Student: The target is a carrier domain-containing protein from Streptomyces: MTTATVNIEDLRALIAGALETEPDEVTDTAHFTDELEIDSLMLLEISTRIENAYGIPVDDVVISGVQTLAELHTFLTSRLGGEQSA

The starting antibody Fv is: VH: QVQLQESGPGLVKPSETLSVTCTVSGGSSSSSYYFLGWIRQPPGKGLEWIGSIASSGYIRYNPSLKSRVTISVDTSKNQFSLKLSSVTAADTAVYYCARSDLRVNDDDDSASLVPFAHWGQGTLVTVSS VL: DIQMTQSPSTLSASVGDSVTITCRASQSVSNFLAWYQQKPGKAPKLLIYKASNLESGVPSRFSGSGSGTEFTLTISSLQPDDFATYYCQQYLYIPLTFGQGTKLEIK

Predicted starting complex, target first:
Amino acid sequence: MTTATVNIEDLRALIAGALETEPDEVTDTAHFTDELEIDSLMLLEISTRIENAYGIPVDDVVISGVQTLAELHTFLTSRLGGEQSA
Amino acid sequence: QVQLQESGPGLVKPSETLSVTCTVSGGSSSSSYYFLGWIRQPPGKGLEWIGSIASSGYIRYNPSLKSRVTISVDTSKNQFSLKLSSVTAADTAVYYCARSDLRVNDDDDSASLVPFAHWGQGTLVTVSS
Amino acid sequence: DIQMTQSPSTLSASVGDSVTITCRASQSVSNFLAWYQQKPGKAPKLLIYKASNLESGVPSRFSGSGSGTEFTLTISSLQPDDFATYYCQQYLYIPLTFGQGTKLEIK
């Protein structure tokens, strides 16, 4: 079964844009708070852009507690995959 | 197919409140994530986003209109409404409702939400004495 | 706010021509850009989403390209049905913003 995914490079660019940095600085495993210095206000900004792009509520992303691009990608893909199969 | 239909008074006096309702019908939802939005277009001019309500109930407004605009939903009637207070002639426009849809790219199965995949036909609201 | 600037504002062309409409964002919107067609008295119709993906039912002579701040809509081999106004729209940032429009007129 083909399950809808999130393009990880789109997600990388979204995060890098919010940080005003280059996409290659947002590695798959870079820790949002510890390495990228993403504070709660910036996480809210990123989550807002995610809701615009994918429809996933800001609160869901914030509550998920993800700390890396890879974790975020997995979280979003799971949410969209559940919607497609449901 | 999803269908949207606007209804409203057509004519509103200055300083009063403009009210438009959108009825959403047809189509099965394949995603619980969507937006319903309001867009307006003054005659002969471009498109301006007014605001949107997410399926979660979260509402976003255009900052330029935020002090005067209210969006609400009545899920029992499949309707959502726009109210714009203290109107002037500048608020004369065709008012459109629109709905997002989830799109999956056939090339790589990636998904994205397109905010205005489905549009109503629009209803003109004129602000005049 | 992200300003979306289209060029040209008006474009005259003949049936059979190929035309390109440009949309520039004031800052990067990645690939979260849509193109709409609008005919007089009608609602806009989605043509392209995510910069380059063709909406179902839209003729293949329409194509979109670009990312970041620069985007193009190309219509090859224009047909009479293609004479309309075209809008780009970014959907990464709030407020959602549209270009001012490009009117494609028959020469």
């Amino acid at each position: 079964m083909t399950t809808a995914t999130v393009n990880i490079e789109d997600l990388r660019a979204l995060i890098a844009g919010a940080l005003e940095t280059e996409p290659d600085e947002v590695t798959d495993t870079a820790h949002f708070t510890d390495e990228l210095e993403i504070d709660s206000l910036m996480l809210l900004e990123i989550s807002t852009r995610i809701e615009n792009a994918y429809g996933i509520p800001v609160d869901d992303v914030v509550i998920s507690g993800v700390q890396t691009l890879a974790e975020l990608h997995t979280f979003l893909t799971s949410r969209l995959g559940g919607e497609q199969s449901a | 197919q999803v269908q949207l239909q606007e209804s409203g008074p057509g004519l509103v006096k200055p300083s009063e409140t403009l009210s438009v309702t959108c009825t959403v019908s047809g189509g099965s939802s394949s995603s619980s994530y969507y937006f319903l939005g309001w867009i307006r277009q003054p005659p002969g001019k471009g498109l301006e986003w007014i605001g949107s309500i997410a399926s979660s109930g979260y509402i976003r407004y255009n900052p330029s209109l935020k002090s005067r605009v209210t969006i609400s939903v009545d899920t029992s009637k499949n309707q959502f409404s726009l109210k714009l207070s203290s109107v002037t002639a500048a608020d004369t426009a065709v008012y459109y409702c629109a709905r997002s849809d989830l799109r999956v790219n056939d090339d790589d199965d990636s998904a994205s939400l397109v905010p205005f995949a489905h549009w109503g036909q629009g209803t003109l609201v004129t602000v005049s004495s | 706010d992200i300003q979306m600037t289209q060029s040209p504002s008006t474009l005259s062309a003949s049936v059979g021509d190929s035309v390109t409409i440009t949309c520039r964002a004031s800052q990067s919107v990645s690939n979260f850009l849509a193109w709409y067609q609008q005919k007089p008295g009608k609602a806009p119709k989605l043509l392209i989403y995510k910069a380059s993906n063709l909406e179902s039912g839209v003729p293949s002579r329409f194509s979109g390209s670009g990312s970041g701040t620069e985007f193009t809509l190309t219509i090859s081999s224009l047909q009479p049905d293609d004479f309309a106004t075209y809008y780009c729209q970014q959907y990464l940032y709030i407020p959602l913003t549209f270009g001012q429009g490009t009117k494609l007129e028959i020469k």

Tutor: All the structures and outcomes here are computed rather than measured, with each effect judged at the predicted binding interface.

Student: Numbering each antibody chain sequentially, with H: for heavy, L: for light and target residues unprefixed, would the L:S30A mutant bind weaker than the starting baseline, or stronger?

Tutor: Probably neither; the prediction is roughly equal. Serine and alanine both just graze A13 from CDR-L1, so the hydroxyl seems to add little in this design. The baseline keeps serine.

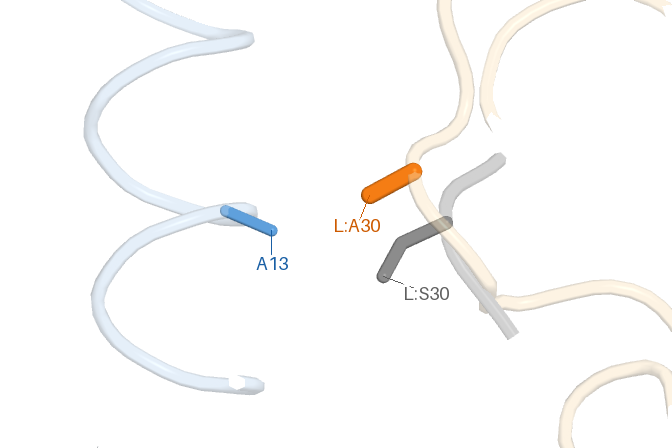
L:S30A beside A13, with the old side chain gray, the new one orange and target residues blue. Here and below, any dashes link polar atoms that lie close in one sampled model; the text goes by what most predictions agree on, which may be fewer bonds.

Student: Is the H:A54K mutant a stronger or weaker binder than the baseline?

Tutor: Weaker, as modelled. The CDR-H2 alanine hardly reaches E51. Lysine rests against it and hydrogen-bonds to N52, but L:L92 loses its packing on R49. A long side chain here may unsettle the neighboring fit, and alanine stays.

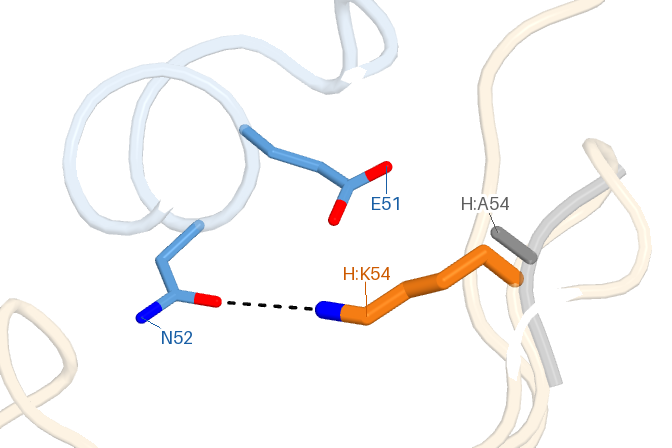
H:A54K with target residues E51 and N52.

Student: If the H:F35Q mutant were built, would it beat the baseline?

Tutor: Probably not; they're predicted to be even. In CDR-H1, phenylalanine's packing against E51 gives way to a hydrogen bond with that residue's backbone. Elsewhere, H:S56 bonds to E51, H:S110 meets V6 and L:F32 meets D10, while L:L92 lets go of R49 and N52. The gains and losses may cancel, and phenylalanine remains.

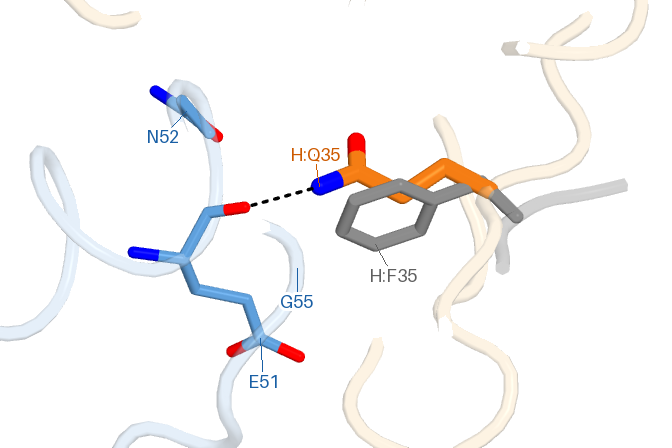
H:F35Q with target residues E51, N52 and G55.

Student: Would the L:Y93G mutant bind better or worse than the baseline?

Tutor: Better, by prediction, so it becomes the baseline. The CDR-L3 tyrosine lies against R49 and hydrogen-bonds to it, whereas glycine only brushes N52. Those lost contacts don't explain the gain. Perhaps glycine's flexibility or small size lets the loop settle more comfortably.

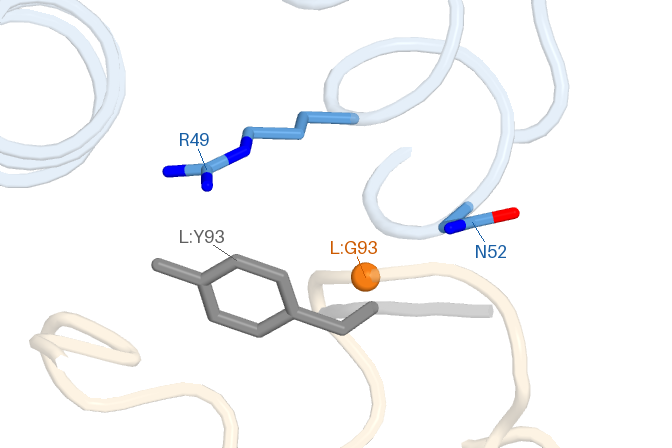
L:Y93G with target residues R49 and N52.

Student: Does L:F32I make this binder stickier?

Tutor: No, it's expected to be less sticky. The CDR-L1 phenylalanine sits against A53, which isoleucine scarcely reaches. Packing also disappears between H:S112 and Y54, and between L:I94 and N52. The broad ring probably fills this space better than a shorter, branched side chain, and it is retained.

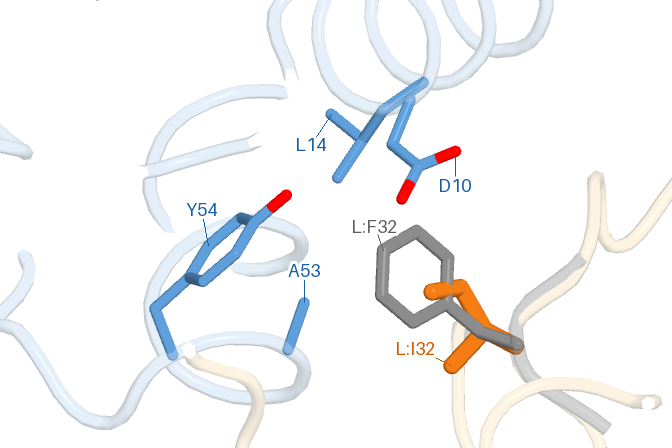
L:F32I with target residues D10, L14, A53 and Y54.

Student: Would the L:Y91K mutant bind weaker than the baseline, or stronger?

Tutor: Probably neither; they're modelled as roughly equal. The CDR-L3 tyrosine skims N52, while lysine hydrogen-bonds to its backbone. L:S30 gains bonds to the backbone of A13 and L14, and H:D109 meets T2, but L:I94 comes off N52. Extra hydrogen bonds may only repay the cost of displacing water. Tyrosine stays.

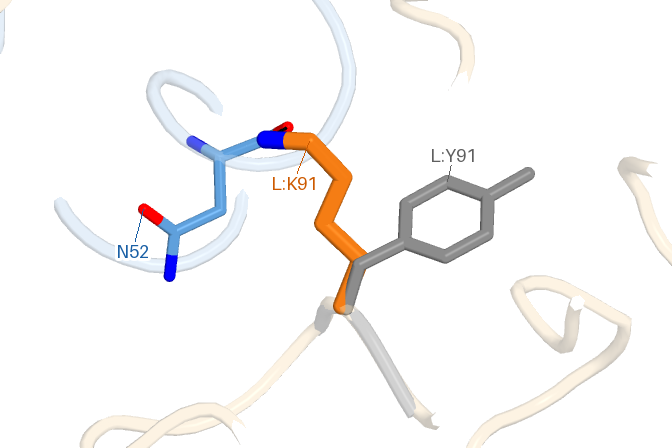
L:Y91K with target residue N52.

Student: Is the H:F35P mutant a stronger or weaker binder than the baseline?

Tutor: Weaker, the predictions say. In this baseline, phenylalanine leans on both E51 and N52; proline makes no lasting contact. Nearby, H:Y33 loses G55 and I56, and H:S31 loses its hydrogen bond to E83. Proline's constrained backbone may distort CDR-H1, so the edit is dropped.

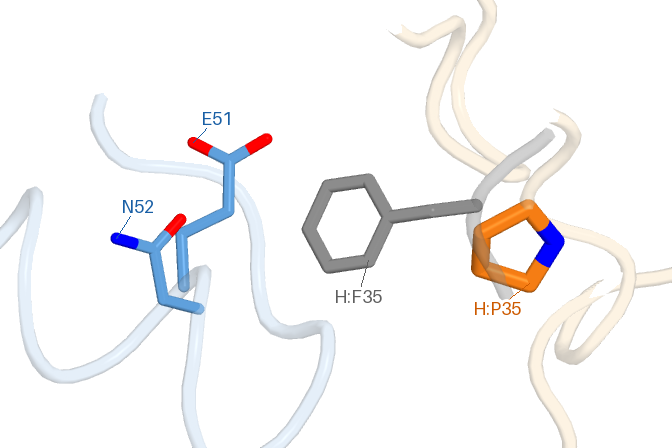
H:F35P with target residues E51 and N52.

Student: If the L:N31S mutant were built, would it beat the baseline?

Tutor: Most likely, yes, going by the prediction, and it becomes the baseline. Both residues hydrogen-bond to D10 from CDR-L1. With serine, the adjacent L:F32 gains packing against D10 and Y54, although L:I94 loses N52. The shorter side chain may preserve the bond while letting that ring move closer.

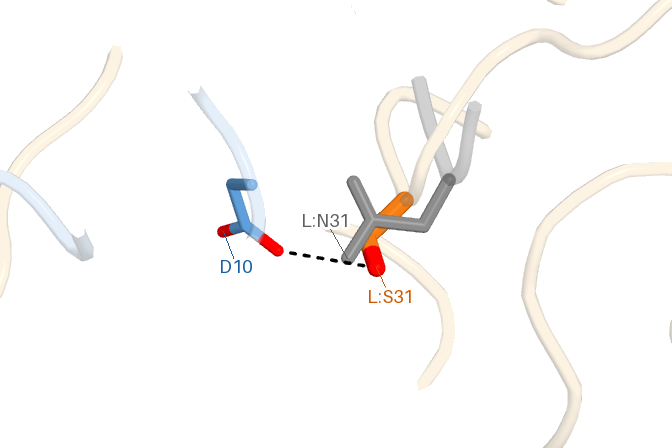
L:N31S with target residue D10.

Student: Would the L:S30F mutant bind better or worse than the baseline?

Tutor: Worse, as computed. Serine now rests on A13 and hydrogen-bonds to the backbone of D10. Phenylalanine covers A13 and L14 but gives up that bond. L:I94 regains N52, while L:F32 loses Y54 and H:S56 loses its bond to E51. Since alanine is tolerated in the starting design, bulk may matter more than the missing hydroxyl. Serine stays.

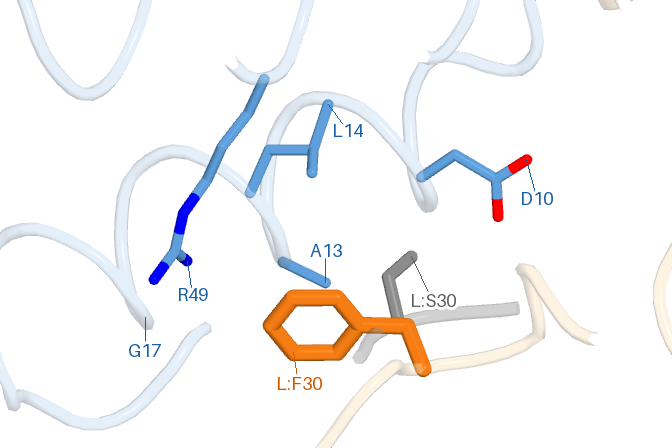
L:S30F with target residues D10, A13 and L14.

Student: Does H:S112T make this binder stickier?

Tutor: Yes, it's predicted to be stickier, and it is carried into the baseline. The CDR-H3 serine lies against Y54, whereas threonine hydrogen-bonds to the backbone of A53. Packing appears between H:V104 and A4, L:Y91 and A53, and L:I94 and N52, though H:S56 loses E51 and P57. Threonine's extra methyl group may hold its hydroxyl in a useful orientation.

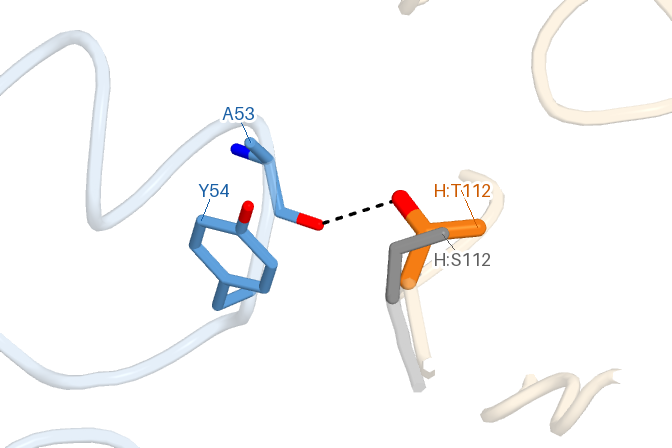
H:S112T with target residues A53 and Y54.

Student: Would the H:Y33M mutant bind weaker than the baseline, or stronger?

Tutor: Probably neither; expect roughly equal binding. The CDR-H1 tyrosine spans the target loop at G55, I56 and P57 and also reaches E83. Methionine keeps all but P57, suggesting that a large, flexible hydrophobic side chain can stand in for the ring. The baseline keeps tyrosine.

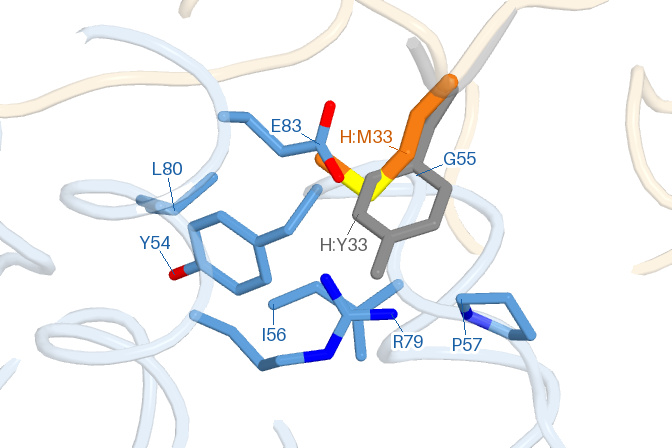
H:Y33M with target residues G55, I56, P57 and E83.

Student: Is the H:R60S mutant a stronger or weaker binder than the baseline?

Tutor: Far weaker, by prediction. Arginine extends from CDR-H2 to hydrogen-bond with N52, while serine merely grazes T48. H:S56 recovers E51 and P57, but H:F35 loses E51, H:V104 loses A4 and L:S30 loses its bond to D10. Such scattered losses suggest that arginine's long reach helps position the whole target. It stays.

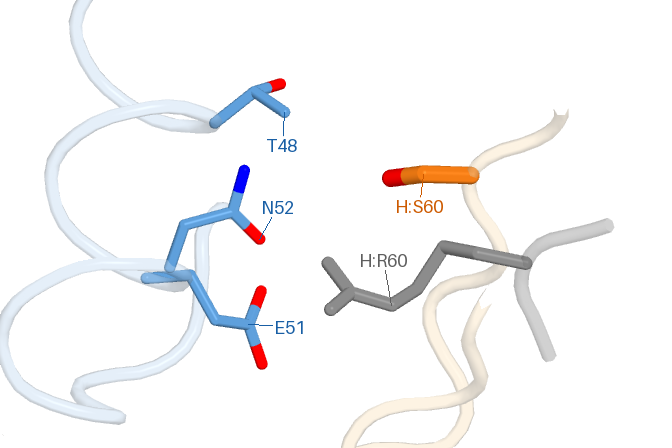
H:R60S with target residues T48, E51 and N52.

Student: If the H:D109H mutant were built, would it beat the baseline?

Tutor: Probably not; they're computed to be even. Either residue in CDR-H3 rests against T2 and hydrogen-bonds to T5 through its own backbone, which probably explains why the side chain matters little. L:I94 loses N52 without evident cost. Aspartate is retained.

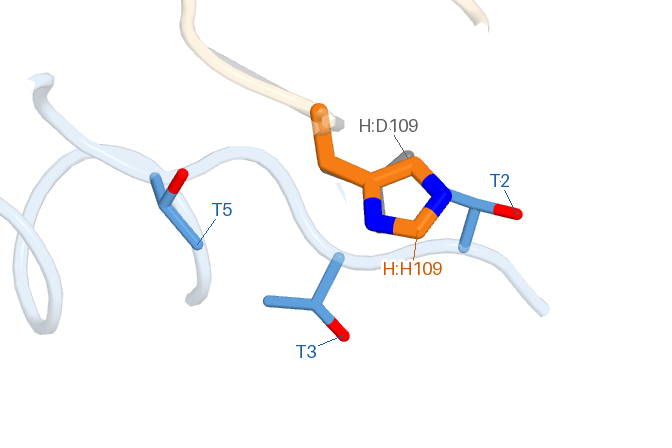
H:D109H with target residues T2, T3 and T5.

Student: Would the H:F35Y mutant bind better or worse than the baseline?

Tutor: Worse, as modelled. Tyrosine keeps phenylalanine's packing on E51 and adds a hydrogen bond to its backbone, but no longer lies against N52. Glutamine makes a similar bond without penalty in the starting design, so polarity alone is an unlikely cause. The longer, rigid side chain may fit poorly. Phenylalanine stays.

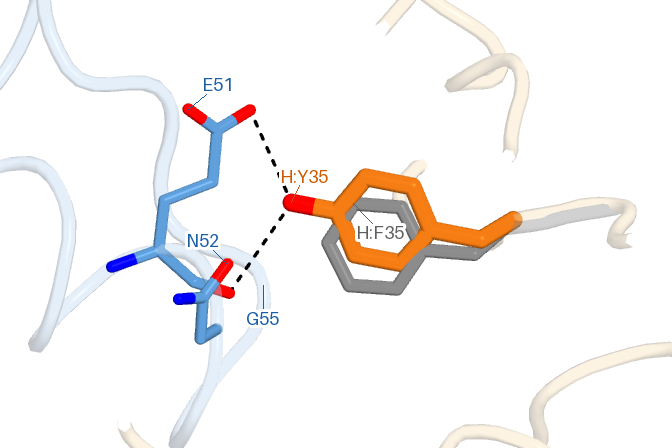
H:F35Y with target residues E51, N52 and G55.

Student: Does L:S28K make this binder stickier?

Tutor: No, it's predicted to be about equally sticky. The CDR-L1 serine has only glancing contact with A13 and R49, while lysine forms a salt bridge with E22. H:S30 also bonds to the backbone of Q84, and H:S31 and H:L102 engage E83. The contacts don't explain the tie, though salt bridges exposed to water often add little. The edit is left out.

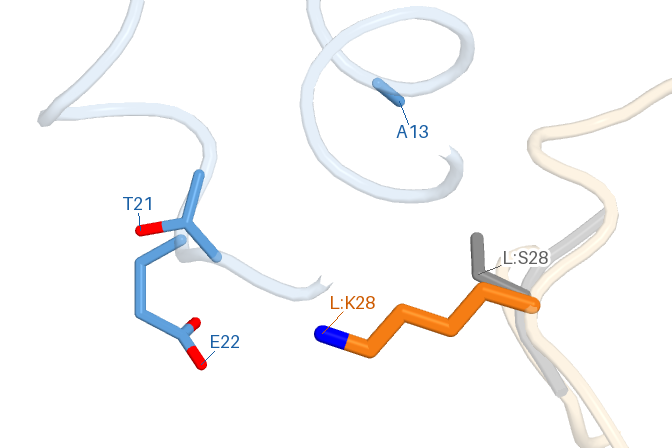
L:S28K with target residues A13, T21 and E22.

Student: Which design is best overall?

Tutor: The one carrying L:Y93G, L:N31S and H:S112T, which is predicted to bind far better than the start: VH: QVQLQESGPGLVKPSETLSVTCTVSGGSSSSSYYFLGWIRQPPGKGLEWIGSIASSGYIRYNPSLKSRVTISVDTSKNQFSLKLSSVTAADTAVYYCARSDLRVNDDDDSATLVPFAHWGQGTLVTVSS VL: DIQMTQSPSTLSASVGDSVTITCRASQSVSSFLAWYQQKPGKAPKLLIYKASNLESGVPSRFSGSGSGTEFTLTISSLQPDDFATYYCQQYLGIPLTFGQGTKLEIK

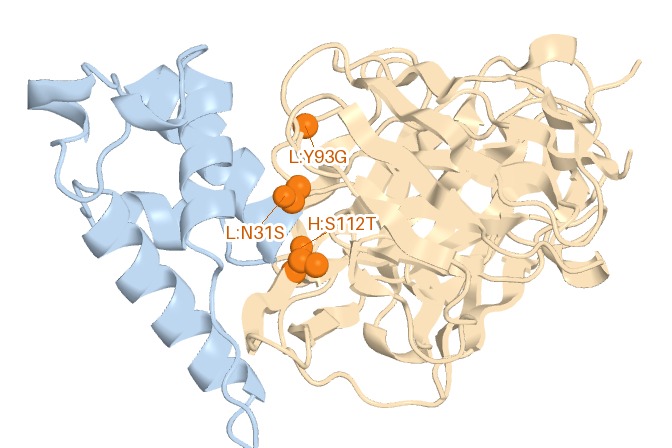
The final complex, with the target pale blue, the binder pale orange and side chains that differ from the start as orange spheres.

Student: What does this target want from a binder?

Tutor: The predictions favor a close fit around the helix end from E51 to Y54. That means a long hydrogen-bond donor at H:R60, phenylalanine rings at H:F35 and L:F32, and a small, branched hydroxyl side chain at H:T112. H:L113 and L:L92 add hydrophobic packing and backbone bonds, and glycine is preferred to tyrosine at L:G93.

Around D10, they favor a small residue at L:S30 and a short hydrogen-bond donor at L:S31, alongside the L:K50 salt bridge. H:D109 and H:A111 hold T5 through their backbones, and H:S32 bonds to E83. The loop beginning at G55 accepts either tyrosine or methionine at H:Y33.

The predictions argue most strongly against shortening H:R60 to serine. They also disfavor proline or tyrosine at H:F35, where glutamine is tolerated, as well as isoleucine at L:F32, lysine at H:A54 and phenylalanine at L:S30. A new hydrogen bond or salt bridge does not reliably improve predicted binding, so weigh it against what happens across the rest of the interface.